# Edits to a minibinder against protein-L-isoaspartate O-methyltransferase

Target, protein-L-isoaspartate O-methyltransferase from Actinomycetota: MTEQLEARVEEAIAASPRRDFLPEKVKDRADEDRPLPIPRNQTNSQPTTVRDMLYLLDVPEGAKVLDVGSGSAWTTAILAHLTGPEGSVLGLEIEPELVEFGRANLAKVDRPWARVQQAVKGKLGHASEGPFDRILVSAGSRKLPPELVSQLAPGGIMVMPVAGQLWRVTKDENGKATIDRFGQYLFVPLR

Starting minibinder, 82 residues: DDDYDYELRFKKIYKIDGKDAEVQLGYAENVGLYIVFIFLGGEVYMYMKKSLDDLLQLVKDDVKDFTDDIINEIKDYVKKYN

Modelled complex:
């Protein structure tokens, strides 16, 4: 089971070349296992970190997925490969410049079931489009935001950096969430 | 300015399943949800409801040692200080 998930994640990453989601100034650095700068003081995440998050998230085919802090839309594209065309991916980004950057990058891969929208200030996620089977959050917070957990479908999984660790939130059929915490990770703050 | 945060309203250690467990009650004003966290044996459980009574009943139904005495203590504290 774990080997099959890892293979699916590696295939999705390979089908979504990092360089296609980077500004021209840093495309030559796509092979570095480091965060790389994108506009508005944001980053395209370290490949190892993205891999770790996707292993924890365990995205099935056909899943309805929310990608909070979509940035360059690299994770949005990877998630779209994992869901396949019977699923959906909604990327959310607060910065208008990054929305347009992510949309342009996402257009380079033929995955029309994925899209990027501008996030609404003061609101996390997109409750009216929810609930979501999977939620990925690529920015950190001091506390787990109840607003996002409330948008997680029964049986769903959310992965988010909280207080310097990756938290995996697994919601059961009764609305109870179990939280597993992993490692130490550095992330930009959730806006 | 963490608009996405919740307000911690109660925290105490109880014996649950023979172990020390920290029980936290929070309230997220932006979405009108009460939250219970239970930290037990390295595991973290989270429950949310719009009603405090419904929330505490949900926890009681799931956690045997989350007794009426604990519920009453939480309710009394919240009523007194909130």
């Amino acid at each position: 089971m774990t080997e099959q998930l890892e293979a699916r994640v590696e295939e999705a990453i390979a089908a979504s070349p990092r360089r296609d989601f980077l500004p021209e100034k840093v495309k030559d650095r796509a092979d570095e296992d480091r965060p790389l700068p994108i506009p508005r003081n944001q980053t395209n995440s370290q490949p190892t970190t993205v891999r770790d998050m996707l292993y924890l998230l365990d995205v099935p085919e056909g899943a309805k997925v929310l990608d909070v802090g979509s940035g360059s839309a690299w994770t949005t594209a990877i998630l779209a490969h994992l869901t396949g065309p019977e699923g959906s991916v909604l990327g959310l980004e607060i910065e208008p410049e990054l929305v347009e950057f992510g949309r342009a990058n996402l257009a380079k891969v033929d995955r029309p079931w994925a899209r990027v929208q501008q996030a609404v200030k003061g609101k996390l996620g997109h409750a009216s489009e929810g609930p979501f089977d999977r939620i990925l959050v690529s920015a950190g917070s001091r506390k787990l935001p109840p607003e996002l957990v409330s948008q997680l479908a029964p049986g769903g999984i959310m992965v988010m950096p909280v207080a310097g660790q990756l938290w995996r939130v697994t919601k059961d059929e009764n609305g109870k969430a179990t939280i597993d915490r992993f490692g130490q990770y550095l992330f930009v703050p959730l806006r | 300015d963490d608009d996405y945060d919740y307000e911690l309203r109660f925290k105490k250690i109880y014996k649950i399943d023979g172990k020390d467990a920290e029980v936290q009650l929070g309230y997220a004003e932006n979405v009108g949800l009460y939250i219970v966290f239970i930290f037990l044996g390295g595991e973290v459980y989270m429950y949310m409801k719009k009603s405090l009574d419904d929330l505490l009943q949900l926890v009681k139904d799931d956690v045997k040692d989350f007794t009426d005495d604990i519920i009453n203590e939480i309710k009394d504290y919240v009523k007194k200080y909130n």

All structures and binding outcomes here were predicted by computation, and none came from an assay.

In the starting model, binder strand 4 ran alongside the target strand containing K176 to D180, with backbone hydrogen bonds from binder V44 and M46 to target I179 and A177. Several binder side chains gathered around target P146 and V149 on a nearby helix. The binder's N-terminal loop reached target L124, K143 and R191, while its helix 1 met target K176. This design was the first lead.

## Step 1: D5T/Y6L

With D5T/Y6L installed, the binder was predicted to be far inferior to the starting design. In the N-terminal loop, D5 had formed a salt bridge with target R142, while Y6 had made a backbone hydrogen bond to target K143 and rested against K143 and P146. The variant could not be placed reliably on the target, so its contacts could not be read or either edit singled out. Both were dropped.

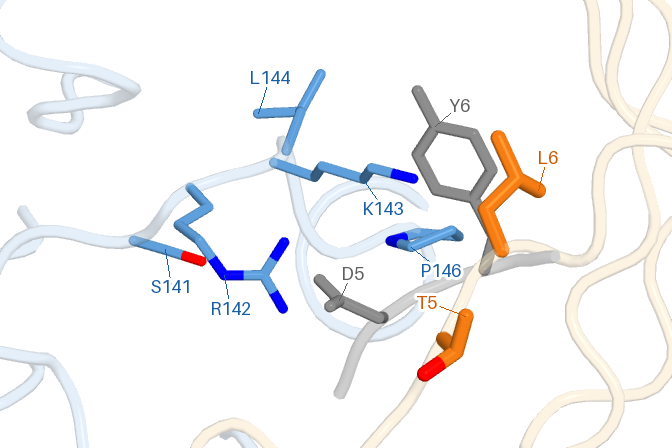
D5T/Y6L near target R142, K143 and P146, with old side chains in gray, new ones in orange and target residues in blue. Each close-up shows one of several predicted models, with close polar atoms joined by dashes; a bond that most other predictions lack is treated as absent in the text.

## Step 2: A28L

Taken alone, A28L was expected to bind less tightly than the current lead. Both side chains reached from strand 2 to target P146, but with leucine the binder shifted. Binder Y4 left target G122, K123 and L124 for L144 and W167, and binder D3 gained a backbone hydrogen bond to target L144. Leucine was probably too bulky for the original fit, and alanine stayed.

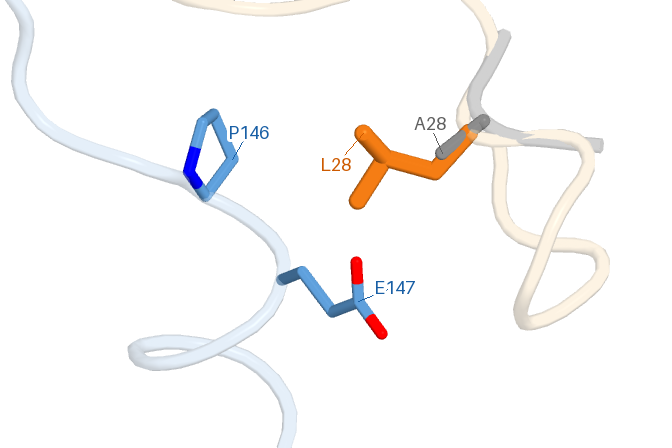
A28L beside target P146 and E147, with the old binder superimposed on the new pose.

## Step 3: I13T

In mutant I13T, predicted target binding was essentially preserved. This strand 1 position made no lasting contact with the target as either isoleucine or the smaller, polar threonine. The edit was not kept.

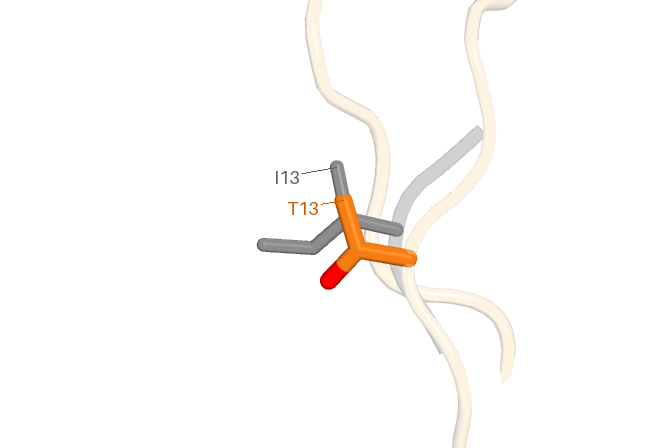
I13T, with no target residue near enough to show.

## Step 4: D5G

Put simply, D5G made the modelled binder stick more tightly, and it became the current lead. The loop gave up its salt bridge to target R142, and glycine only grazed target K143 and P146. The contacts did not explain the gain, although glycine's backbone freedom may have helped the loop settle in this sequence.

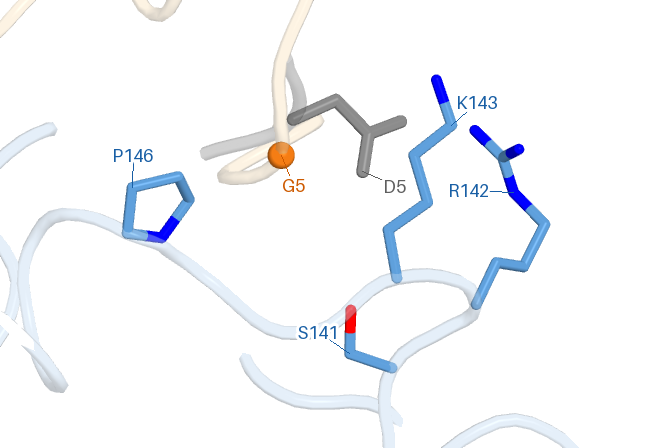
D5G near target R142, K143 and P146.

## Step 5: V36L

With V36L installed, the binder was computed to be roughly equivalent to the current lead. Neither residue at this strand 3 position engaged the target steadily. Binder M46 lost touch with target P146 at no evident cost. Valine was retained.

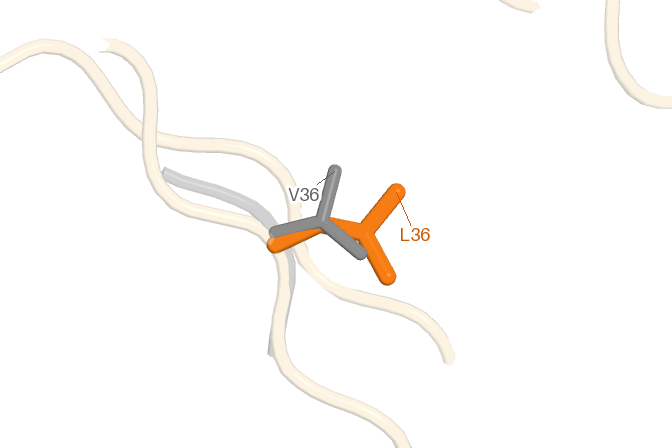
V36L, with no target residue within drawing range.

## Step 6: L33I/F37W

Taken as a pair, L33I/F37W was expected to bind less tightly than the current lead. On strand 3, residue 33 just brushed target S150 before and after. F37 had lain against target I179, and tryptophan extended to L144 and W167 as well, while binder Y4 lost target G122. The larger ring or the branching of isoleucine may have disturbed the fit despite the wider contact. Neither edit was carried forward.

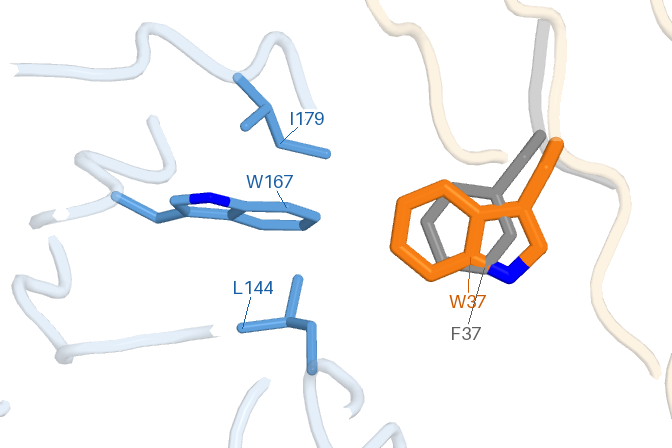
F37W against target L144, W167 and I179.

## Step 7: N30Y/I35M

In mutant N30Y/I35M, predicted binding was diminished, so the current lead stood. Loop residue N30 had hydrogen-bonded to target E147, whereas tyrosine merely leaned on it. Residue 35 on strand 3 still met target P146, but binder A28 and M46 lost that proline as binder L33 gained it. The missing hydrogen bond, the rearranged packing or both could have been responsible.

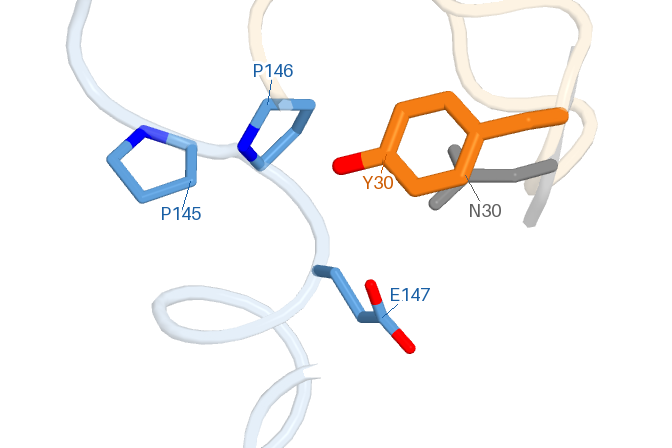
N30Y beside target P145, P146 and E147.

## Step 8: E43K/V44I

In short, E43K/V44I tightened predicted binding, and both strand 4 edits entered the current lead. E43 had held a negative charge near target D180, and lysine replaced that likely repulsion with a salt bridge. I44 kept valine's backbone hydrogen bond to target I179 and its packing against I179 and R181, and the larger side chain also reached target W167. Both changes made chemical sense, but their contributions were not separated.

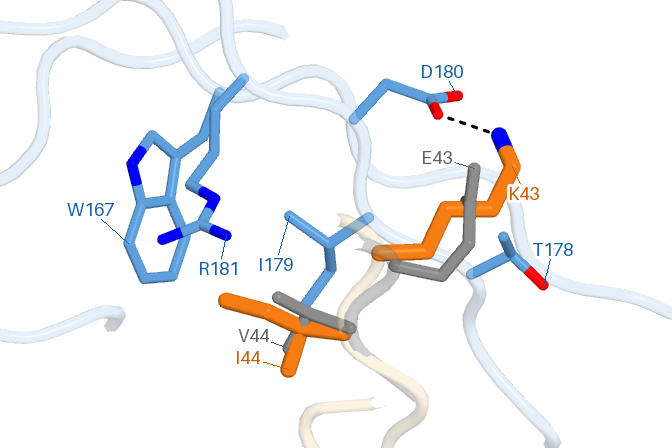
E43K/V44I alongside target W167, I179, D180 and R181.

## Step 9: A28S

With A28S installed, the binder was predicted to be about as good as the current lead. Serine sat against target P146 as alanine had, although binder N30 lost its hydrogen bond to target E147. Set beside A28L, this suggested that small size mattered more here than strict hydrophobicity. The edit was not adopted.

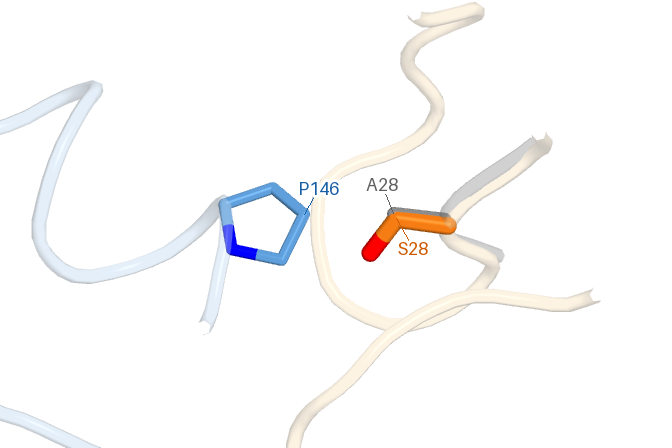
A28S next to target P146.

## Step 10: Y6R/A28L

Taken together, Y6R/A28L was expected to bind far less tightly than the current lead and was discarded. Arginine found no stable partner, giving up tyrosine's packing against target K143 and P146 and the backbone hydrogen bond to K143. L28 still touched P146, and binder L58 picked up target N174. A28L had been unfavorable by itself in an earlier lead, so the loss of the aromatic ring probably shared the blame with it.

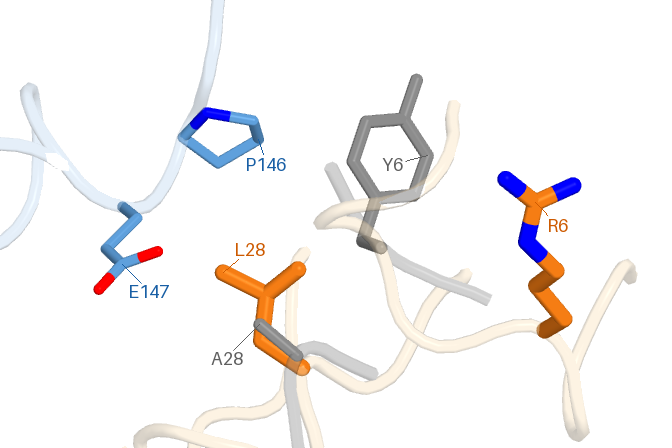
Y6R/A28L near target P146 and E147, with the old binder overlaid on the new pose.

## Step 11: G42D/L58W

In mutant G42D/L58W, computed binding was enhanced, making this the current lead. Loop residue G42 had made a backbone hydrogen bond to target R181, while aspartate only skimmed I179 and R181. On helix 1, L58 had lacked a steady contact, but tryptophan spread across target N174, G175 and K176. Binder Y47 also gained a hydrogen bond to K176. The broad indole ring seemed well suited to covering this turn, though neither edit was tested alone.

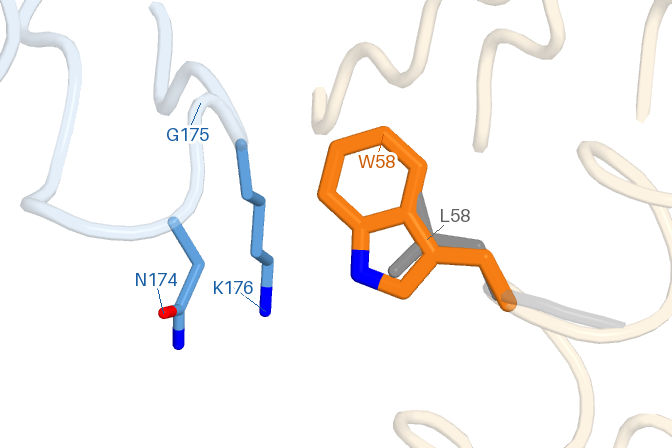
L58W against target N174, G175 and K176.

## Step 12: Y4F/D62P

With Y4F/D62P installed, the modelled binder proved far inferior, and the current lead stood. In the N-terminal loop, phenylalanine kept contact with target L124, L190 and R191, but lost G122 and tyrosine's hydrogen bond to the R191 backbone. Proline removed the salt bridge and packing between D62 and target K176. Binder Y45 also came off K176, Y47 lost its hydrogen bond there, and W58 lost target G175. Proline may have distorted helix 1, but its effect could not be separated from that of the missing hydroxyl.

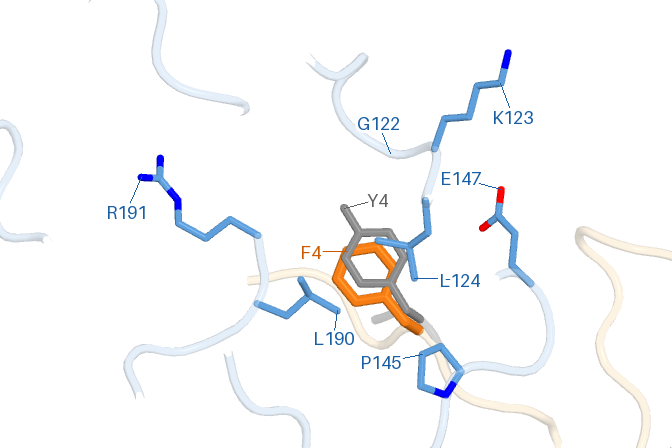
Y4F among target G122, L124, L190 and R191.

## Step 13: D2N/G5D

As a pair, D2N/G5D was expected to bind about as tightly as the current lead and was not kept. Loop residue 2 stayed in glancing contact with target L190. The restored D5 formed no persistent contact, even with its former partner, target R142, and binder Y4 lost its hydrogen bond to target R191. The contacts did not show why reversing D5G cost so little. D2N or the intervening edits may have compensated.

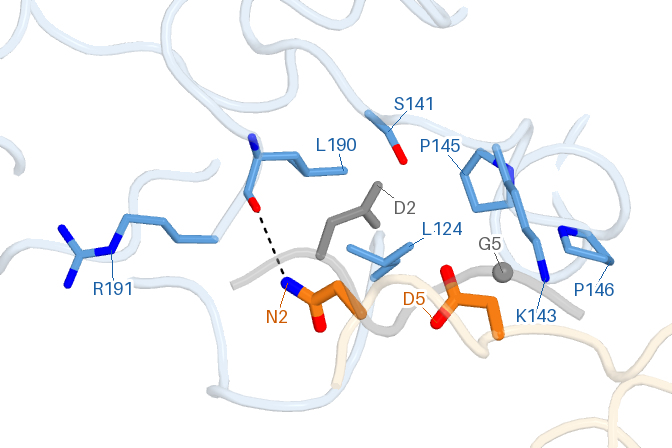
D2N/G5D near target K143, P146, L190 and R191.

## Step 14: K43E/W58H

In mutant K43E/W58H, predicted binding was diminished, and both edits were dropped. Glutamate gave up the salt bridge to target D180 and only grazed I179. Histidine hydrogen-bonded to the backbone of target N174 but lacked tryptophan's coverage of N174 to K176, and binder Y47 lost its hydrogen bond to K176. The new polar contact apparently did not offset the combined losses.

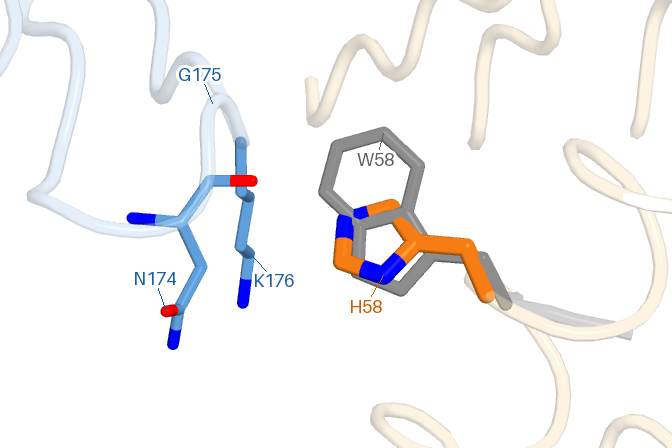
W58H beside target N174, G175 and K176.

## Step 15: K43E/M46L

Put simply, K43E/M46L made the modelled binder stick less tightly, leaving the current lead unchanged. The salt bridge to target D180 disappeared again, as did the hydrogen bond from binder Y47 to target K176. On strand 4, L46 kept the backbone bond to target A177 and packed against V149, A177 and I179, but no longer met L144 or P146. Binder F37 gained contact with target L144 and I179. Methionine's longer, flexible chain may have suited this patch better, although the charge reversal alone could have explained the outcome.

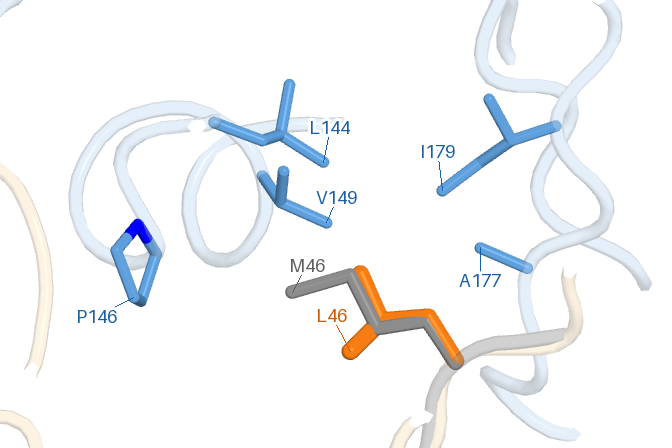
M46L among target L144, P146, V149, A177 and I179.

## The resulting design

The best design was the step 11 lead, which carried D5G/G42D/E43K/V44I/L58W. It was predicted to bind far better than the start, with a confidently modelled interface.

Final sequence: DDDYGYELRFKKIYKIDGKDAEVQLGYAENVGLYIVFIFLGDKIYMYMKKSLDDLLQWVKDDVKDFTDDIINEIKDYVKKYN

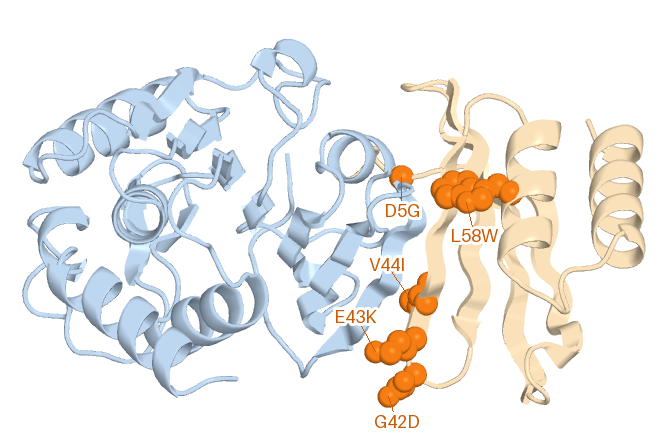
The final complex, with the target in pale blue, the binder in pale orange and side chains that differ from the start as orange spheres.

## What this target wanted from a binder

The predictions favored a binder strand paired with the target backbone at A177 and I179. Hydrophobic I44, M46 and M48 on that strand covered the surface from target W167 and I179 to P146 and V149, and a positive residue at binder position 43 faced target D180. Around target K176, the preferred design combined a broad aromatic at position 58, an acid at 62 and tyrosines at 45 and 47.

Elsewhere, the models favored binder Y4 against target L124 and R191, binder Y6 against target K143 and P146, a small residue at position 28, and a hydrogen-bonding N30 opposite target E147. Glycine at position 5 helped in the starting sequence, though its later value was unclear.

The clearest thing to avoid was bulk at binder position 28. Replacing Y6, putting an acid at 43, enlarging residue 30 or 37, and combining Y4F with a helix proline at 62 also accompanied weaker predicted binding, but that evidence came from paired edits.